A binder for this site on the hydrophobic surface binding protein from Helotiales faces two kinds of chemistry. Exposed phenylalanines and leucines lie near a stretch of serine, threonine and charged side chains. Covering nonpolar groups is usually favorable, whereas covering polar ones strips away water that something must replace, and one small protein has to manage both.

The target's sequence is: MVAIKNIFCFITAVTAATIYQRTPATILTDITTIDTNVNALTKAVDNYNGGFFDLLTVSSAESTLETSIKNAATDTANTSPLSSADSTNILNAINHLIPDIQQALDALVAKKTTFANAGVASTVEGDLANLKKETDTFGKNLLAISSSDVEPKLSATLSTIDNDFTNAEAAF

The starting design, a 63-residue minibinder with two helices, is: QSERERIERALILPFVRLHERIRKLENEVEDDPDNEELKEELEEAKYDLPAILEEMIEYEANQ

In silico complex, binder last:
């Protein structure tokens, strides 16, 4: 009788992800990761009722989102200038992200009183400022490598996101 | 239940203070990446979190 349990413990070694390739596909994957983390933040904030464990969940989702934005900014800084087609694909991915970003920011603003009653409103305001700073860095890096025909559209899209952050900060 | 709420409220301020200290240190390390003293302070701050959670861990263990 073959030891079936040991057979299931044999995991084919998967080569660690290639860590030195910086391509437009990497940036598109980074944007998908950011969107996932934006939606996770929305969920954590929607579930926040003022307790400490709710606060840990929000803080964890916020930290994960920050890390994903920093990773995208770093990957973009190490990517060669983009073709018009790749720039367009990235612009479309950023445009797709906008409603999810607005939803997350709206969720934070809707919970302002709950955060304030828990004594954490200024902490949330600080987290917003950090997210805005990291998003601005990512946007600046994208503009630096975008094709000249896409750059104006990307700049306008990034300005929309920046305005959404500014409006959320003002509500705090 | 009342004891759980008391412990939860008692943890919020220390957690907020630690969160803000870590954020400040991360920004300072970013601005001065060769400063080994700041990097050490950041690592120490990250290790303080288990100490803040210890009271809650003891409460849960005694239920």
């Amino acid at each position: 009788m073959v030891a079936i349990k040991n057979i299931f413990c044999f995991i084919t070694a998967v080569t660690a992800a290639t860590i030195y390739q910086r391509t437009p596909a990497t940036i598109l994957t980074d944007i998908t990761t950011i969107d996932t983390n934006v939606n996770a933040l929305t969920k954590a904030v929607d579930n926040y009722n003022g307790g400490f464990f709710d606060l840990l969940t929000v803080s964890s989702a916020e930290s994960t989102l920050e890390t994903s934005i920093k990773n995208a900014a770093t990957d973009t800084a190490n990517t060669s200038p983009l073709s018009s087609a790749d720039s367009t694909n990235i612009l479309n991915a950023i445009n797709h992200l906008i409603p999810d970003i607005q939803q997350a920011l709206d969720a934070l603003v809707a919970k302002k009183t709950t955060f304030a009653n828990a004594g954490v409103a200024s902490t949330v305001e600080g987290d917003l400022a950090n997210l805005k700073k990291e998003t601005d860095t990512f946007g600046k890096n994208l503009l630096a490598i975008s094709s000249s025909d896409v750059e104006p559209k990307l700049s306008a899209t990034l300005s929309t996101i920046d305005n959404d952050f500014t409006n959320a900060e003002a509500a705090f | 239940q009342s004891e759980r709420e008391r412990i939860e409220r008692a943890l919020i301020l220390p957690f907020v203070r630690l969160h803000e200290r870590i954020r400040k240190l991360e920004n300072e390390v970013e601005d001065d990446p060769d400063n080994e003293e700041l990097k050490e302070e950041l690592e120490e701050a990250k290790y303080d979190l288990p100490a803040i959670l210890e009271e809650m861990i003891e409460y849960e263990a005694n239920q």

Every structure and every effect on binding described here comes from computation, with no experiment behind it. Each candidate is made from the best design so far, the incumbent, and substitutions are always in the binder.

The first candidate carries Arg23→Lys, in helix 1. The starting design cannot be placed reliably on the target, so the arginine has no assignable partners. The variant is predicted to bind more strongly than the start, and it becomes the incumbent. Lys23 forms salt bridges with target Glu62, Glu66 and Asp127, and a hydrogen bond to target Ser63. Since arginine is also positive, the likely difference is shape: lysine's compact ammonium group may fit among these acids better than a broad guanidinium.

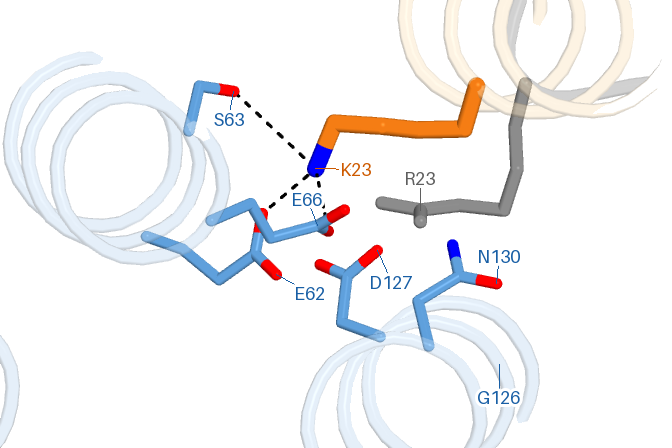
Arg23→Lys beside target Glu62, Ser63, Glu66, Gly126, Asp127 and Asn130, with the old side chain gray, the new one orange and target residues blue. These views use one predicted model apiece and draw its polar contacts as dashes; the text follows the consensus of the predictions, so the two can differ.

Next come Glu30→Asp and Ile57→Lys together. Glu30, in helix 1, grazes target Lys70 and Lys133, while Ile57, in helix 2, has no consistent partner. The resulting interface is plausibly less stable, and neither change is kept. No dependable binding geometry emerges, and this pair alone cannot tell us which substitution is responsible.

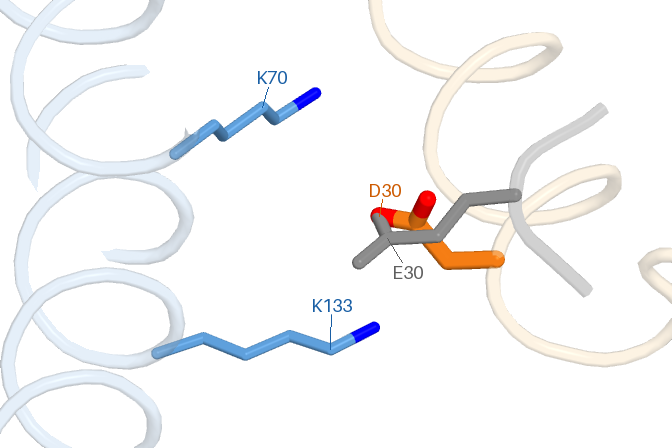
Glu30→Asp near target Lys70 and Lys133.

Lys23→Leu puts a nonpolar side chain where the lysine meets target Glu62, Ser63, Glu66 and Asp127. Predicted binding strength seems far lower than for the incumbent. The binder no longer settles in a clear position, probably because leucine offers the acidic cluster neither charge nor hydrogen bonds.

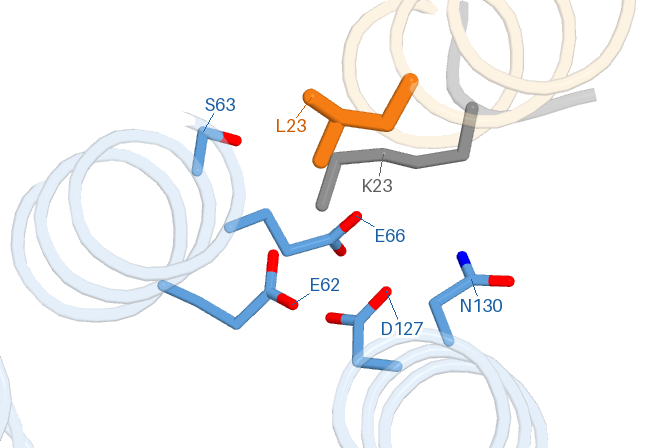
Lys23→Leu, overlaid on the incumbent's pose, among target Glu62, Ser63, Glu66 and Asp127.

Glu8→Trp alters a helix 1 residue that rests against target Phe52 and Phe53. This variant is expected to bind far more weakly than the incumbent, and its placement becomes uncertain. An aromatic ring beside two phenylalanines sounds attractive, but the rigid indole may be too bulky here.

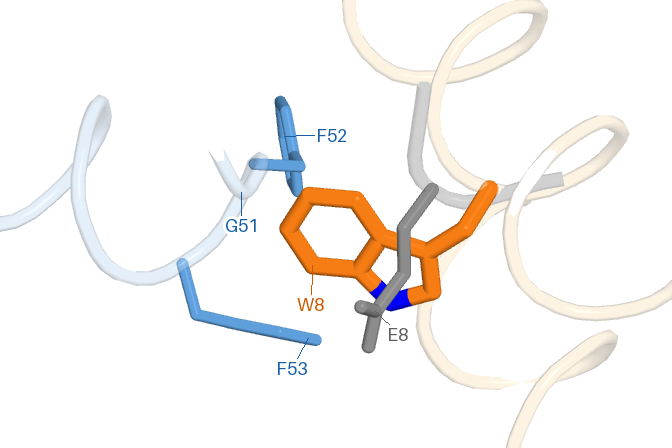
Glu8→Trp, overlaid on the incumbent's pose, beside target Gly51, Phe52 and Phe53.

Ile57→Lys is now tried alone, at a position with no lasting target contact. The modelled interface is less stable, and the complex is poorly defined. This substitution could therefore account for the earlier loss alongside Glu30→Asp, although the contacts do not explain why.

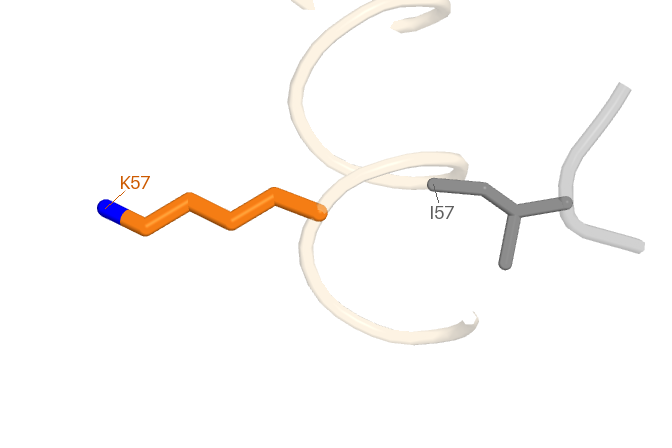
Ile57→Lys, overlaid on the incumbent's pose, with no target residue near enough to draw.

Val16→Leu and Glu20→Leu change successive turns of helix 1. Val16 lies against target Val120 and Thr123, and Glu20 touches and hydrogen-bonds to that same threonine. Computed binding strength falls far below the incumbent's, with no trustworthy arrangement of the two chains. Crowding at position 16, the missing hydrogen bond at position 20, or both could be the cause.

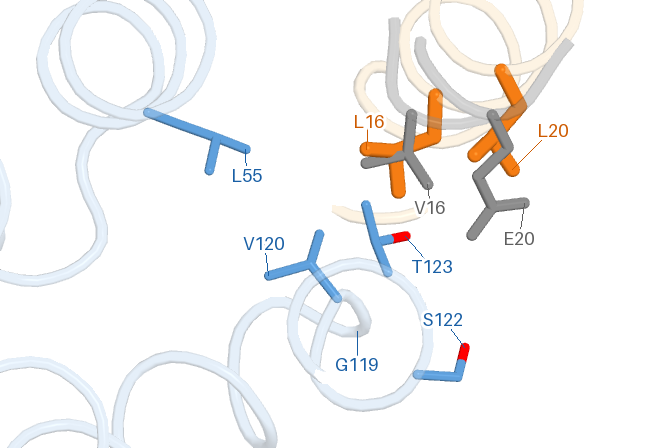
Val16→Leu and Glu20→Leu near target Leu55, Val120, Ser122 and Thr123.

Ile12→Thr replaces a helix 1 side chain that leans on target Phe52 and Leu55. The variant is predicted to show weaker binding than the incumbent. Its position on the target is unresolved. Threonine keeps isoleucine's branching but is smaller and more polar, so it probably covers this greasy patch less well.

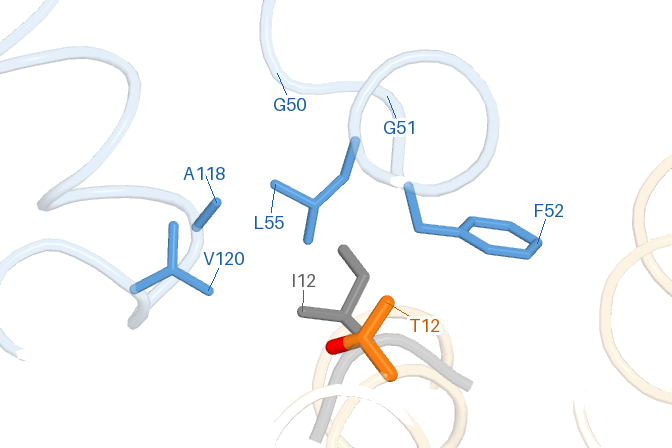
Ile12→Thr near target Phe52, Leu55, Ala118 and Val120.

Another candidate combines Leu11→Gln with Lys23→Ala. Leu11 touches target Phe52 from helix 1, and Lys23 holds the target's acidic cluster. The interface is plausibly far less stable, and no clear docking is found. Losing the salt bridges may be enough, as leucine at position 23 suggests, so the glutamine's own effect stays unknown.

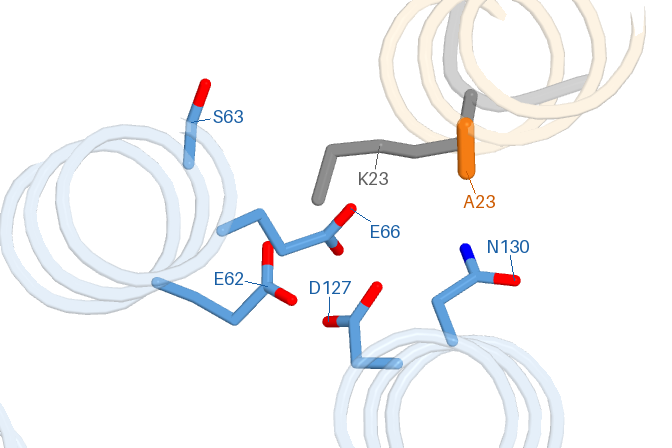
Lys23→Ala among target Glu62, Ser63, Glu66 and Asp127.

Glu8→Lys and Leu11→Val both change residues in contact with target Phe52, with Glu8 also reaching target Phe53. Binding seems weaker than for the incumbent in the prediction, which leaves the new contacts undetermined. Valine may be too short to reach the ring, but the lysine could contribute as well.

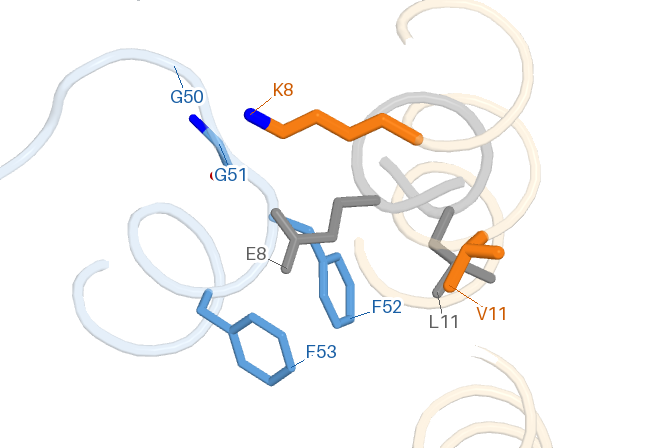
Glu8→Lys and Leu11→Val, overlaid on the incumbent's pose, beside target Gly50, Gly51, Phe52 and Phe53.

Ile12→Leu and Val16→Leu keep both positions nonpolar. Ile12 meets target Phe52 and Leu55, and Val16 meets target Val120 and Thr123. The variant is expected to bind far more weakly than the incumbent, and it finds no convincing seat. Shape apparently matters as well as greasiness, since leucine branches farther from the backbone than either original. Val16→Leu features in two large losses, though neither isolates it.

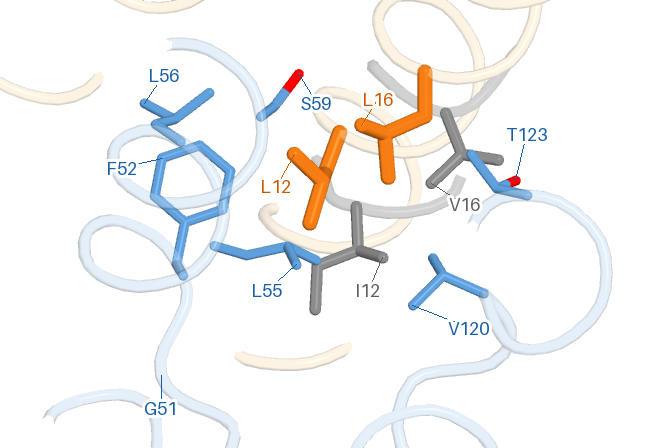
Ile12→Leu and Val16→Leu near target Phe52, Leu55, Val120 and Thr123.

Glu30→Asp returns, this time with Leu53→Lys. Glu30 only brushes target Lys70 and Lys133, while Leu53, in helix 2, sits against target Phe52 and Leu56. The modelled interface is far more stable, and both substitutions join Lys23 in the new incumbent.

Asp30 now forms a salt bridge with target Lys70, and Lys53 still touches target Leu56, presumably through its hydrocarbon stem. Packing shifts elsewhere too. Binder Met56 picks up target Phe52, and binder Ile12 gains target Ala118 and Val120. Meanwhile binder Phe15 lets go of target Phe52 and Leu55, and binder Val16 leaves target Val120. The gain may come from the salt bridge, the repacking or both, so neither substitution can claim it alone.

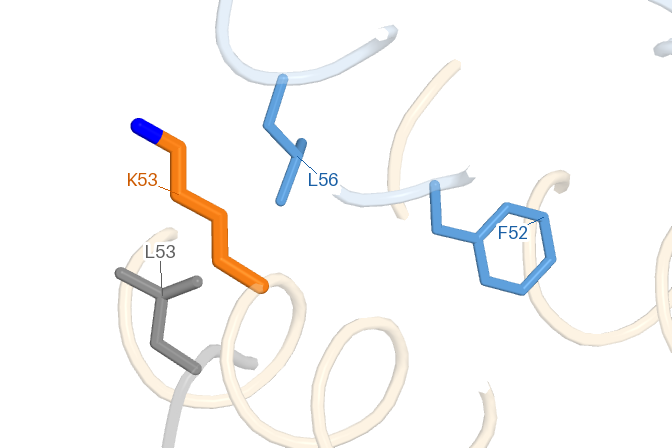
Leu53→Lys beside target Phe52 and Leu56.

Phe15→Leu and Glu60→Ser involve both helices. Phe15, in helix 1, contacts target Leu56 and Ser59. Glu60 lies against target Gly51 and Phe52 and hydrogen-bonds to the backbone of target Phe52 and Phe53. Predicted binding strength is far lower than for the incumbent, and the binding mode is no longer clear. Serine is probably too short to reach those backbone groups, and leucine offers less surface than a phenyl ring; either could matter.

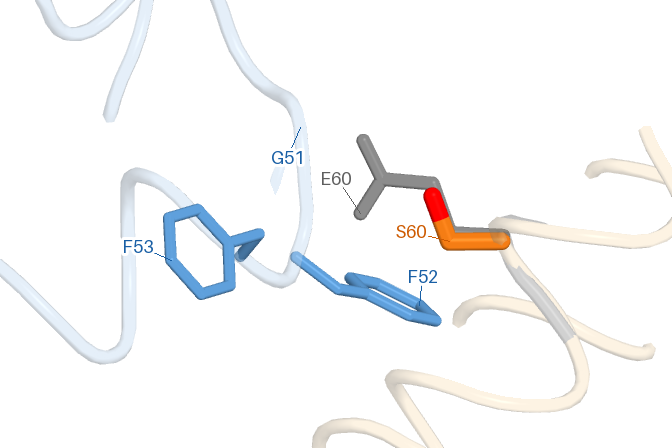
Glu60→Ser, overlaid on the incumbent's pose, beside target Gly51, Phe52 and Phe53.

Ile12→Thr is tested on the present incumbent, where the isoleucine spans target Phe52, Leu55, Ala118 and Val120. The variant is predicted to bind far more weakly. Thr12 only skims target Phe52 and Leu55. Some packing appears elsewhere, but binder His19, Asp30 and Lys53 lose theirs against target Thr123, Lys70 and Leu56, respectively. The smaller side chain seems to disturb the fit well beyond its neighbors.

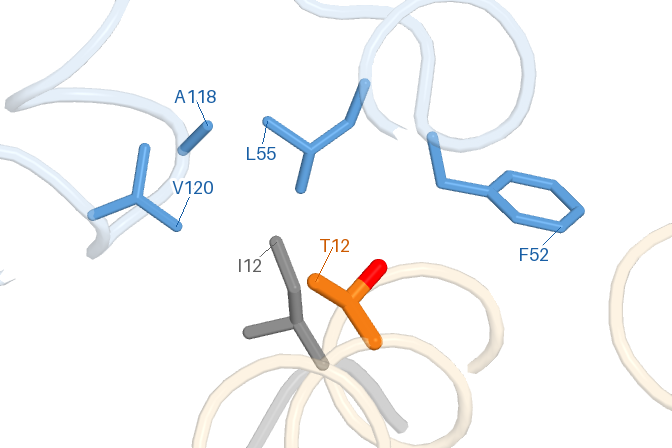
Ile12→Thr among target Phe52, Leu55, Ala118 and Val120.

Glu8→Arg is then paired with Ile12→Thr. In the incumbent, Glu8 touches target Phe52, and Ile12 covers the nonpolar patch just described. The interface is plausibly more stable, and this candidate takes over as incumbent with both changes.

Arg8 lies against target Phe52 and hydrogen-bonds to the backbone of target Gly50, in a loop. Thr12 makes only glancing contact with target Phe52, Ala118 and Val120, while binder Phe15 regains target Leu55. Because Ile12→Thr alone does so poorly on the same parent, the arginine earns the credit. Its long, flexible stem and hydrogen-donating tip may suit a spot with both a ring to cover and a carbonyl to reach. Charge alone is a doubtful explanation, given the earlier loss with lysine here, though that came with Leu11→Val.

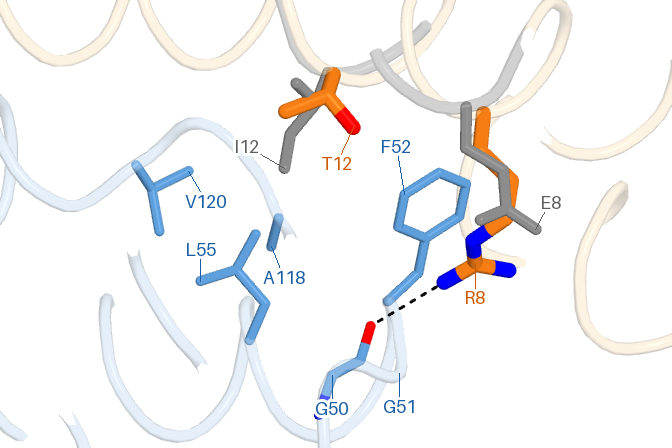
Glu8→Arg and Ile12→Thr near target Gly50, Phe52, Leu55, Ala118 and Val120.

Phe15→Trp comes with Ile57→Lys. Phe15 rests on target Leu55 and Leu56, and Ile57 by now also reaches that Leu56. Computed binding strength seems level with the incumbent, which stays. Both new residues keep the old contacts, with Trp15 adding target Ser59 and Thr123 and Lys57 adding target Phe53. Touching more of the target evidently need not improve a design.

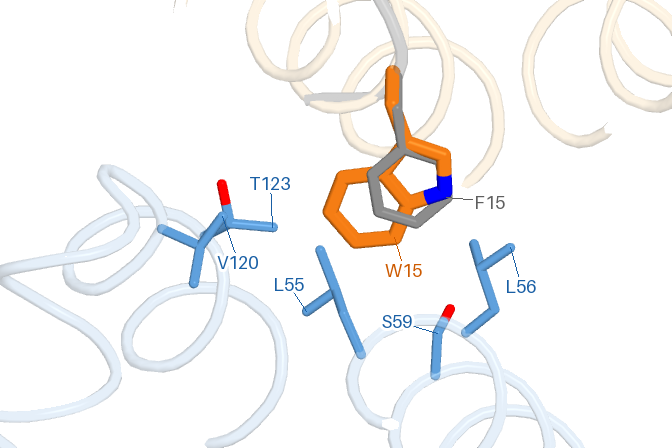
Phe15→Trp near target Leu55, Leu56, Ser59, Val120 and Thr123.

Glu20→Lys reverses the charge of the residue that hydrogen-bonds to target Thr123. The variant is expected to bind far more weakly than the incumbent, and it cannot be placed with any assurance. Lysine cannot accept a hydrogen bond from the threonine's hydroxyl as glutamate can, which may explain this loss and part of the earlier one involving leucine here.

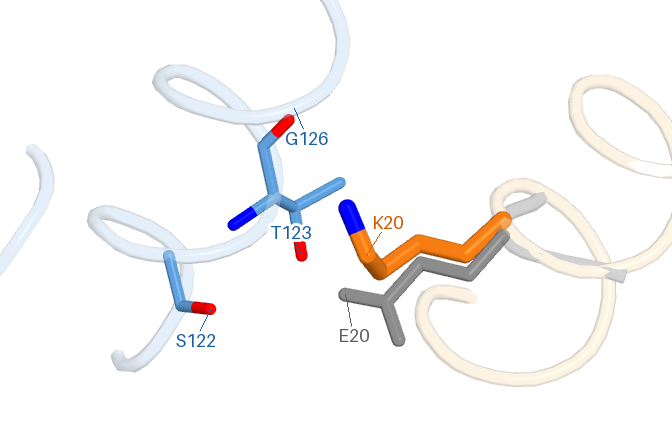
Glu20→Lys, overlaid on the incumbent's pose, near target Ser122, Thr123 and Gly126.

Leu11→Phe and Phe15→His change residues that cover, respectively, target Phe52 and target Leu55 and Leu56. The interface is plausibly far less stable, with no well-defined complex. Histidine may be too polar for the leucines, or phenylalanine too large at position 11, and the two effects cannot be separated.

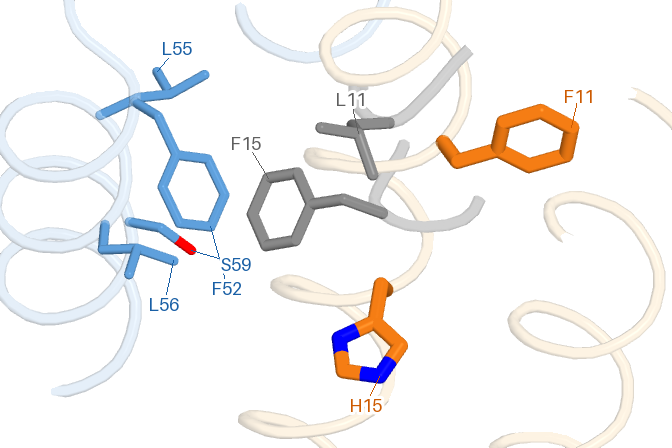
Leu11→Phe and Phe15→His near target Phe52, Leu55, Leu56 and Ser59.

Glu44→Gln and Ile57→Lys both fall in helix 2, where Glu44 has no regular target partner and Ile57 touches target Leu56. Predicted binding strength is about level with the incumbent, so neither is adopted. Gln44 stays out of the interface, Lys57 meets target Phe53 and Leu56, and binder Glu60 slips off target Gly51. These differences seem to matter little overall.

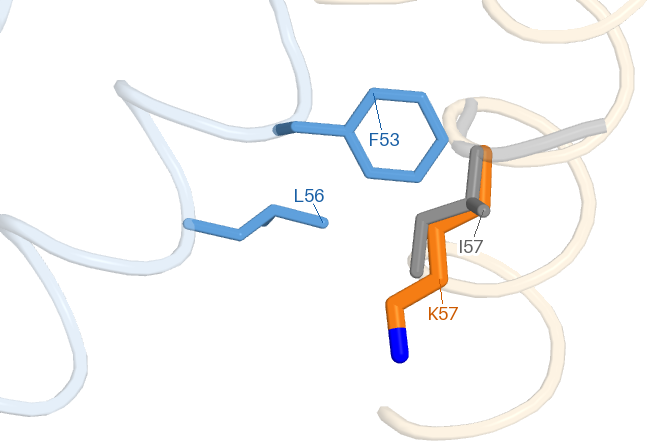
Ile57→Lys beside target Phe53 and Leu56.

Ile57→Lys is also tried by itself, replacing the isoleucine that touches target Leu56. The variant is expected to bind on par with the incumbent, which is retained. Lys57 again lies along target Phe53 and Leu56. The same substitution was harmful earlier, so its effect depends on the surrounding design; perhaps the later interface is secure enough to absorb it.

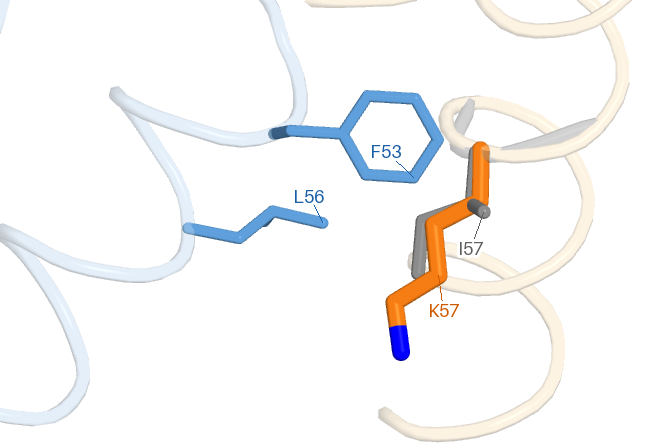
Ile57→Lys on its own, next to target Phe53 and Leu56.

The best design overall carries Glu8→Arg, Ile12→Thr, Arg23→Lys, Glu30→Asp and Leu53→Lys. It is predicted to bind far better than the start, and its interface is modelled with confidence.

Its sequence is: QSERERIRRALTLPFVRLHERIKKLENEVDDDPDNEELKEELEEAKYDLPAIKEEMIEYEANQ

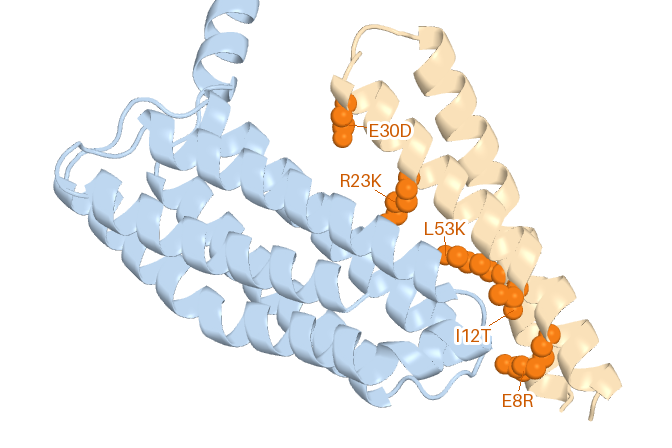
The whole final complex, with the target pale blue, the binder pale orange and the side chains that differ from the start as orange spheres.

On the polar side of this site, the predictions favor closely matched partners along helix 1. The clearest is lysine at position 23, facing target Glu62, Glu66 and Asp127, where arginine does worse and leucine far worse. Glutamate is favored at position 20, against target Thr123, and aspartate at 30 pairs with target Lys70, though its benefit appears only together with Lys53. Binder His19 hydrogen-bonds to target Ser59 and Asp127, and binder Asn27 to target Asn130, but neither is tested by substitution.

On the nonpolar side, the predictions favor covering target Phe52, Leu55 and Leu56 with binder Leu11, a large aromatic ring at 15, and Lys53, Met56, Ile57 and Tyr59 from helix 2. At the rim, binder Arg8 and Glu60 add hydrogen bonds to the target's backbone. Position 57 accepts lysine in the final setting, while threonine at 12 fares well only in the company of Arg8. The changes to avoid are removing Lys23, reversing the charge at 20 and putting tryptophan at 8. Swaps among nonpolar residues at 11, 12 and 16 also deserve caution, since every paired substitution that includes one is predicted to weaken binding.